Our target is a DUF1425 domain-containing protein, or possibly one domain of it, from an unclassified member of the candidate division Zixibacteria. The site combines a greasy helix near its amino terminus with a second patch of helix and loops.

Here is the target: MIFITFILNSACMFTATQVKRTPIELTHPVVYKELSLKPQVGVLKTEDDIVNGLLQAKVILKNMVNWTVNCEVKVKFRDKDGFDLEDPWGWFPLTLESSELKTFTRIAPSPEAVNYTVIIQKASIDR

And here is our starting minibinder, three helices in 66 residues: QSLEQRMFEIFANPLDALEDEDEEVVIARLKEEASKFSEEDFEKFFEENKEFFKEFFEEFLERISQ

Here is the predicted structure of the unmutated complex.
């Protein structure tokens, strides 16, 4: 009882301190379908490239914990007006060993893509 | 499954459950699961995983403040 209250109060202190710092600027949004994945799977960087006239998303993911994390990742591309483009690939299963970095790459389905969102969810066995 | 992963799940499962369940039910289950571990286990887990606790509590508090 008191132990859990102590933990919750500690988080409030950390949150207040964090709010006063420079916010992290992300070029592309990252969405976690299950919030518990956020402290486990970090997106360290996104890099954009053009391959044969198509936007390529390069997403660098890190396992932030010391146990194996299984998740699924996809990239949802959007046109200049913010409309989602058809995703022919769906979810890609990804296994990250302790502290492992992996690059996940996706090429846009059409030349209209100018932006994207990285979406991460629990592996199907964990849902 | 390691001790650290099991203790992480004590907090992770409630966070994910808040999407679909009443706060009172979720907190009661969290207390039940947490009671299976000693205060020494939690103190060690907290000290070794300070960044995890920061991220978890930011998300958890945001959820219950809605």

Everything we say about structures and binding comes from computational prediction, with nothing measured. At the outset, the binder's first helix lies against the target's Leu35, Ser36, Pro39 and Trp67, while its third runs along the target's helix from Phe3 to Thr15. Every replacement is in the binder, and each trial is compared with the best design so far, the baseline.

We begin with glutamate 4 to tryptophan and lysine 54 to leucine, which appear to compromise predicted binding severely. In the baseline, Glu4 hydrogen-bonds to the target's Asn66 and leans on its Trp67, while Lys54 lies against its Phe14. The variant cannot be placed reliably. Losing that hydrogen bond may matter, but we cannot separate the two replacements.

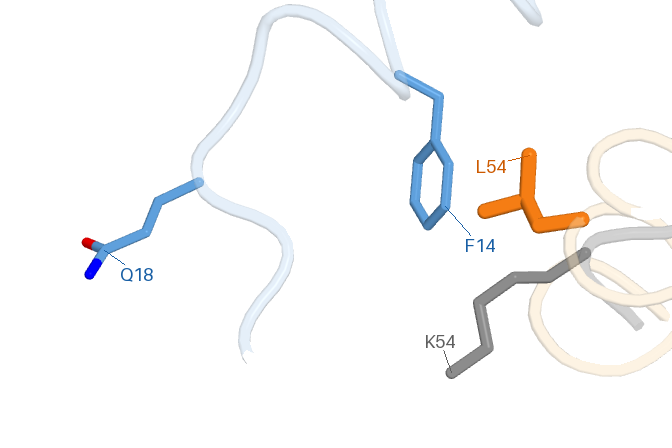
Lysine 54 to leucine near the target's Phe14 and Gln18, with the old side chain gray, the new one orange and target residues blue. Here and below, any dashes link polar atoms that lie close in one sampled model; the text counts only contacts that most of the models share.

With alanine 12 to glycine, predicted affinity falls. Ala12 only grazes the target's Ser36, and the variant's position is uncertain. Glycine makes helices more flexible, so the cost may lie in the binder's first helix itself.

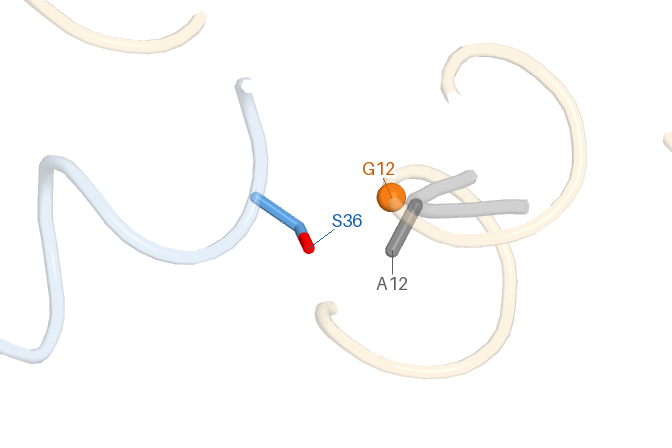
Alanine 12 to glycine beside the target's Ser36.

Under glutamine 5 to tyrosine and phenylalanine 42 to threonine, modelled binding is badly impaired. Gln5 rests on the target's Trp67 and Phe42 on its Phe3. Threonine offers much less nonpolar surface and tyrosine adds bulk, but with no trustworthy complex, either could be responsible.

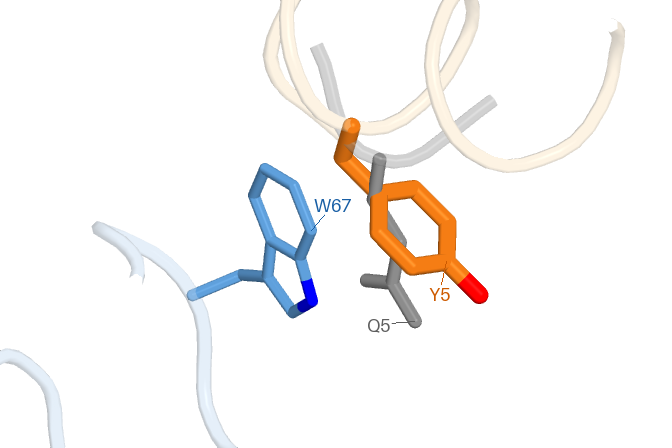
Glutamine 5 to tyrosine beside the target's Trp67.

Phenylalanine 8 to methionine with phenylalanine 42 to leucine brings a predicted loss of affinity. Phe8 sits among the target's Pro39, Gln40 and Trp67, and Phe42 meets its Phe3. The variant finds no dependable placement. Both new side chains are still greasy, so a flat ring may matter at one or both positions.

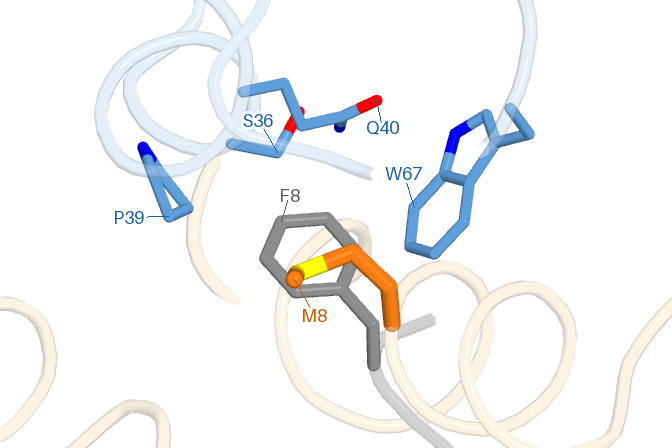
Phenylalanine 8 to methionine among the target's Ser36, Pro39, Gln40 and Trp67.

For aspartate 16 to asparagine with phenylalanine 52 to leucine, computed binding is much lower. Asp16 hydrogen-bonds to the target's backbone at Leu35 and Ser36 and to the Ser36 side chain, and forms a salt bridge with its Lys122. Phe52 touches the target's Pro39. Asparagine keeps aspartate's shape without its charge, a plausible cause, though the replacements come together and the new arrangement is unresolved.

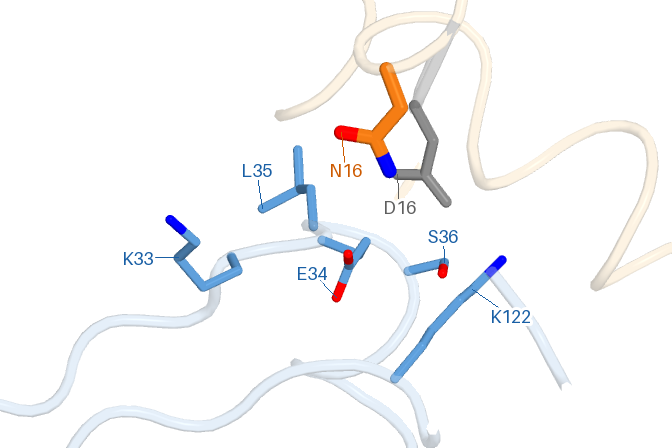
Aspartate 16 to asparagine near the target's Glu34, Leu35, Ser36 and Lys122.

Next, phenylalanine 42 to tryptophan appears to boost predicted binding. The larger ring still meets the target's Phe3, perhaps covering this greasy helix better. The binder shifts: its Phe8 reaches the target's Ser36, its Asn13 hydrogen-bonds to Lys122, and its Phe56 takes over from Leu15 against the target's Leu35. This becomes the baseline.

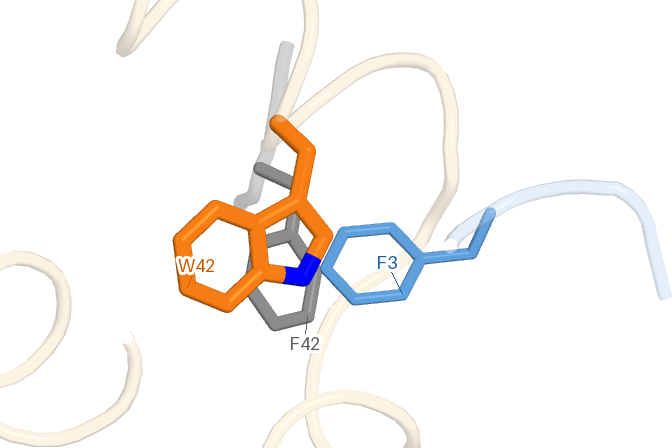
Phenylalanine 42 to tryptophan beside the target's Phe3.

For the alanine 34 to arginine variant, expected affinity drops. Ala34, in the second helix, nestles against the target's Phe3, whereas arginine hydrogen-bonds to its Ser10. The binder moves, bringing its Leu18, Glu23 and Ile27 onto that Phe3 and pulling Lys31 off the target's Ile4. A long, charged side chain seems to disturb the fit despite its new bond.

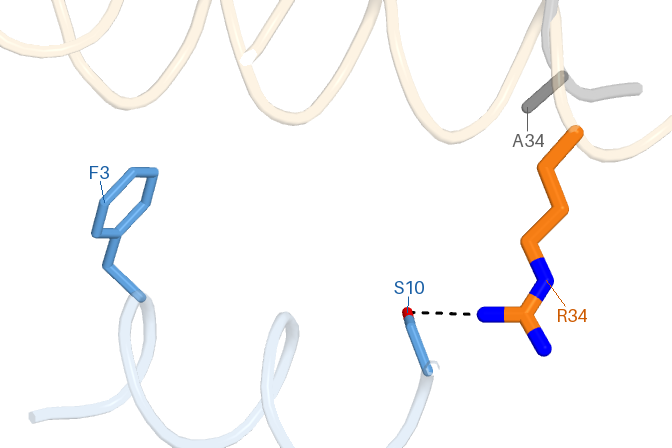
Alanine 34 to arginine with the target's Phe3 and Ser10.

Now take asparagine 13 to arginine, aspartate 16 to tyrosine, glutamate 39 to lysine and leucine 61 to phenylalanine. Predicted binding is heavily impaired, with no reliable docking. Asn13 and Asp16 both engage the target's Lys122, Glu39 touches its Ile2, and Leu61 skims its Ala11 and Thr15. Removing a negative charge and adding a positive one near that lysine could hurt, although no replacement is isolated.

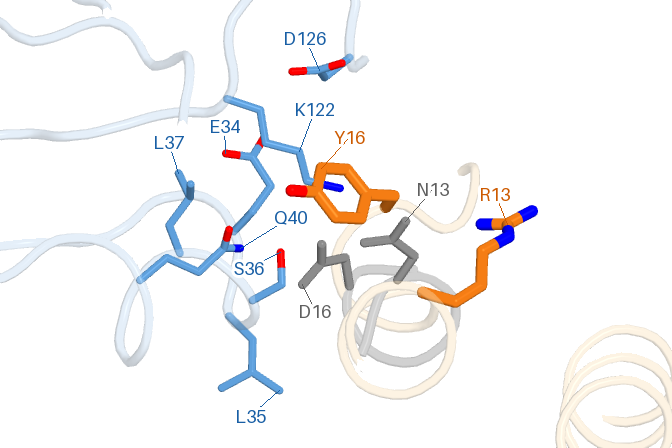
Aspartate 16 to tyrosine and asparagine 13 to arginine, laid onto the earlier design's pose near the target's Leu35, Ser36 and Lys122.

Leucine 15 to valine with phenylalanine 45 to glutamine gives a loss in computed affinity. Valine meets the target's Leu35 more fully than leucine does, and neither residue at 45 holds a lasting target contact. The binder's Phe52 gains the target's Trp67, but the contacts that Phe8, Asn13 and Phe56 acquired alongside Trp42 disappear.

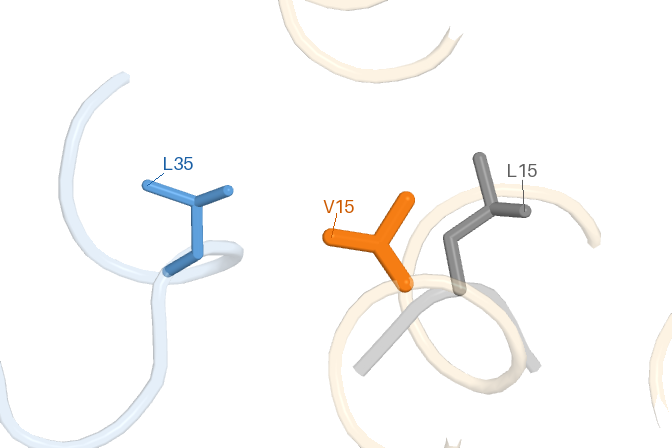
Leucine 15 to valine beside the target's Leu35.

For glutamate 43 to valine, modelled binding is steady. Both side chains lie against the target's Phe6, so the charge seems dispensable. The binder's Lys54 picks up the target's Arg21 while Phe11 leaves its Ile7. We keep the baseline.

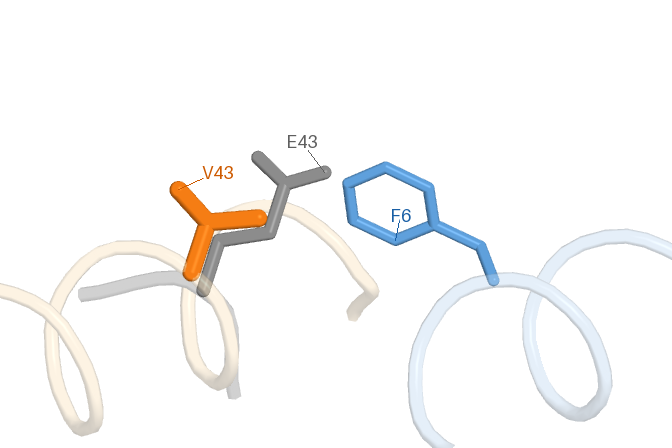
Glutamate 43 to valine beside the target's Phe6.

Isoleucine 10 to valine, leucine 15 to valine, phenylalanine 52 to proline and glutamate 59 to leucine together appear to strengthen predicted binding. Position 10 stays off the target, and position 52 only brushes its Pro39. Val15 and Leu59 both meet the target's Leu35, a good nonpolar match. Glu59's salt bridge to the target's Lys38 goes, but the binder's Glu55 supplies another. As the binder shifts, Phe53 gains the target's Pro39 and Val65, while Asn13, Phe56 and Phe60 lose contacts. The credit belongs to the set, and all four enter the baseline.

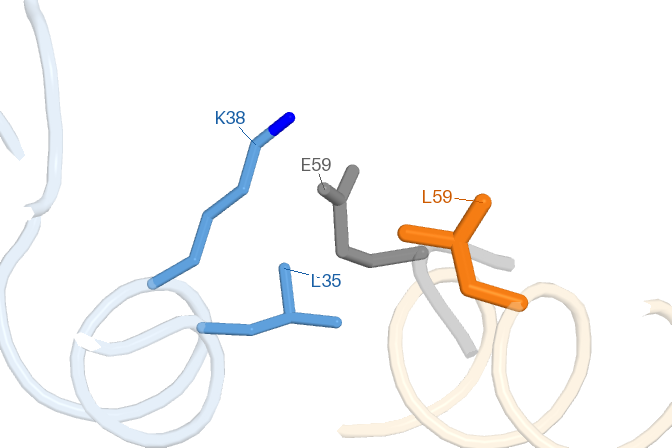
Glutamate 59 to leucine with the target's Leu35 and Lys38.

With aspartate 16 to isoleucine and glutamate 43 to arginine, predicted affinity falls sharply, and no convincing complex emerges. Glu43 lies on the target's Phe6 and tolerated valine earlier, though arginine is quite different. Suspicion leans toward position 16, since isoleucine's side chain cannot make aspartate's hydrogen bonds or its salt bridge to the target's Lys122.

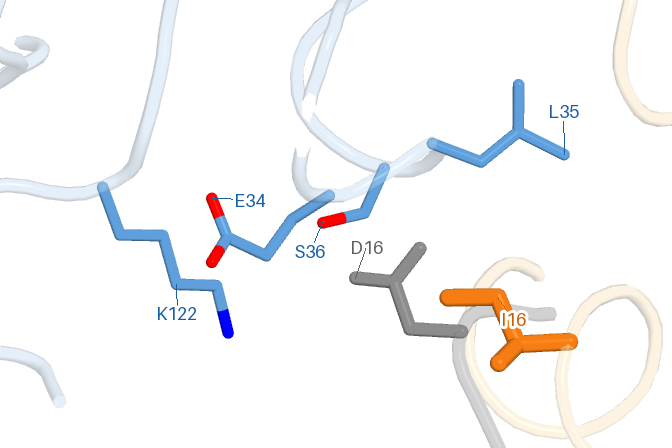
Aspartate 16 to isoleucine near the target's Glu34, Leu35, Ser36 and Lys122.

Under leucine 61 to glutamate, computed binding is preserved. Leucine touches the target's Ala11, and glutamate its Cys12 instead. Tolerating a charge suggests that this position is fairly exposed. The baseline stands.

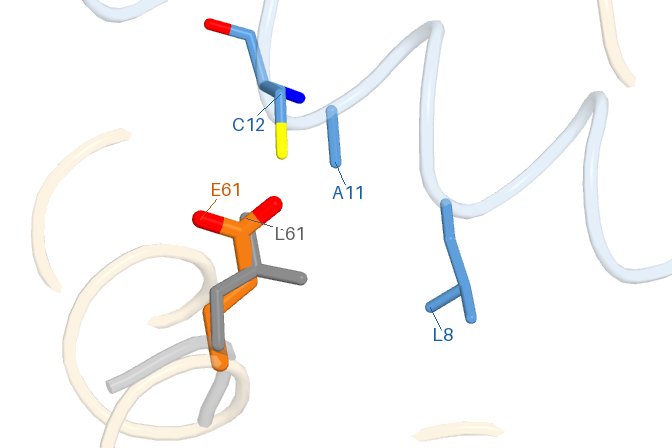
Leucine 61 to glutamate near the target's Leu8, Ala11 and Cys12.

Glutamine 5 to glutamate, glutamate 43 to proline, glutamate 51 to aspartate and glutamate 58 to proline yield a predicted affinity loss. Position 5 keeps the target's Trp67, but 43 leaves its Phe6, 51 loses a salt bridge to its Arg21, and 58 retreats from its Thr15. The binder's Lys50 also leaves the target's Phe14. These prolines may distort the third helix, though their share is unknown.

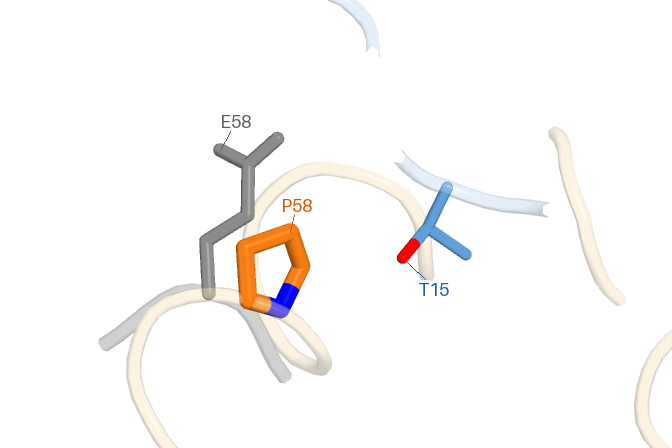
Glutamate 58 to proline beside the target's Thr15.

For phenylalanine 45 to glutamine, now alone, expected binding is far lower. Neither side chain has a stable target contact, yet the binder shifts. Its Glu43, Lys50 and Phe53 lose the target's Phe6, Phe14 and Pro39, respectively, while Pro52 and Glu55 gain contacts. Phe45 probably supports the binder's own core, which could also explain the earlier loss when this replacement accompanied Val15.

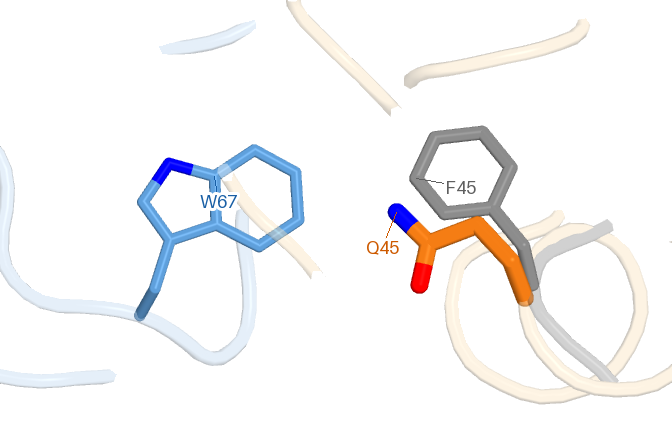
Phenylalanine 45 to glutamine, with the old binder laid onto the new pose and the target's Trp67 drawn.

Glutamate 4 to asparagine and phenylalanine 56 to leucine appear to boost predicted binding greatly. Asn4 retains the hydrogen bond to the target's Asn66 and the contact with its Trp67, and Leu56 stays on its Ser36 and Pro39. Nearby, the binder's Asn49 now bonds to Asn66, and Pro52 and Glu55 replace Phe53 against the target's Val65 and Pro39, while Glu55 gives up its salt bridge. Smaller side chains may allow closer seating, though we cannot divide the credit. Both join the baseline.

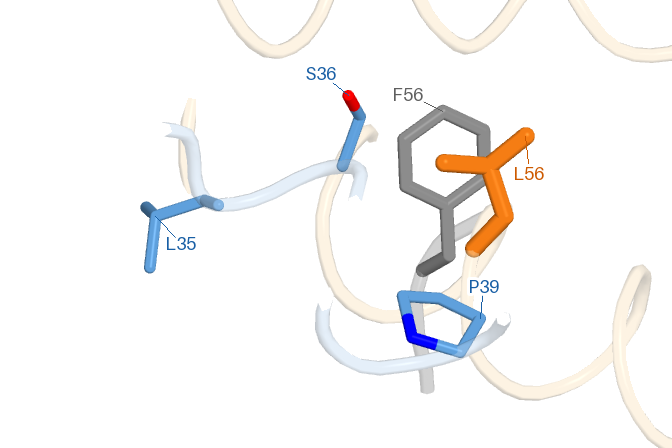
Phenylalanine 56 to leucine near the target's Leu35, Ser36 and Pro39.

For leucine 56 to asparagine with arginine 63 to serine, modelled affinity drops steeply. Asn56 keeps the target's Pro39 but loses its Ser36, and Ser63 gives up a faint touch on its Leu35. The binder shifts, and Pro52 and Glu55 lose their contacts, although Phe8 and Phe53 gain some. Position 56 likely prefers a nonpolar side chain, but Ser63 may contribute.

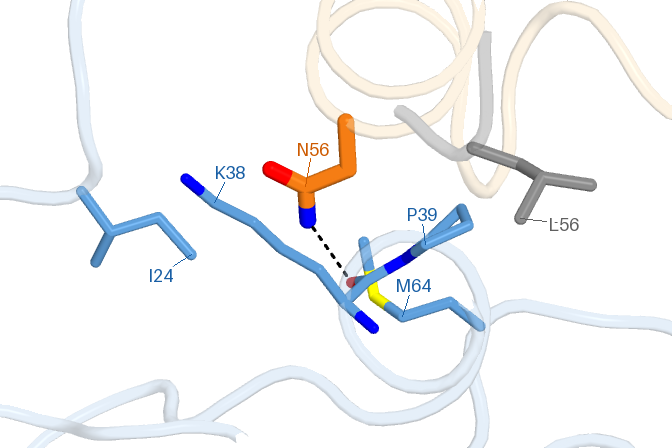
Leucine 56 to asparagine, with the old binder laid onto the new pose, near the target's Lys38, Pro39 and Met64.

Under glutamine 5 to valine, asparagine 49 to serine, lysine 50 to aspartate and phenylalanine 57 to valine, predicted binding is severely impaired. In the baseline, Gln5 meets the target's Trp67, Asn49 its Asn66 and Phe57 its Leu8, while Lys50 has no regular partner. Shorter side chains may fall out of reach, but the variant's placement is too uncertain to say.

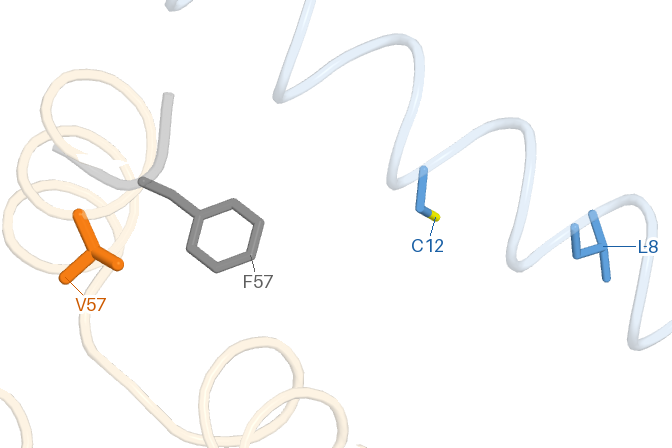
Phenylalanine 57 to valine near the target's Leu8 and Cys12.

The best design therefore carries Asn4, Val10, Val15, Trp42, Pro52, Leu56 and Leu59. It is predicted to bind far better than the start, with a confidently modelled interface.

Here is its sequence: QSLNQRMFEVFANPVDALEDEDEEVVIARLKEEASKFSEEDWEKFFEENKEPFKELFELFLERISQ

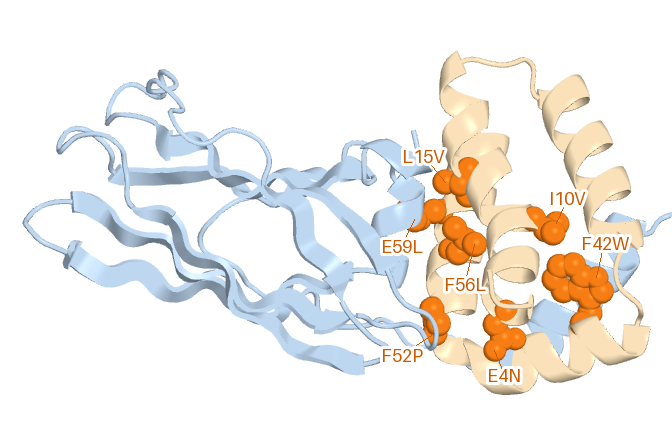
The final complex, with the target pale blue, the binder pale orange and side chains that differ from the start as orange spheres.

So what does this target want? Along its greasy helix, the predictions favor aromatic cover: the binder's Trp42, now against the target's Ile7, together with Phe11, Phe46, Phe53 and Phe57. Around the target's Leu35 and Pro39, they favor aliphatic side chains at binder positions 15, 56 and 59, with the ring of Phe8 reaching toward the target's Trp67. They also favor polar anchors, with the binder's Asp16 at the target's Ser36 and Lys122, and its Asn4 and Asn49 at the target's Asn66. Many of these preferences rest on grouped replacements or modelled contacts alone.

Binder positions 43 and 61 allow some freedom. The predictions argue against glycine at 12, arginine at 34 and glutamine at 45, even though that last position makes no steady contact with the target. Less certainly, they discourage shrinking the ring at 42, making 56 polar or giving up the aspartate at 16.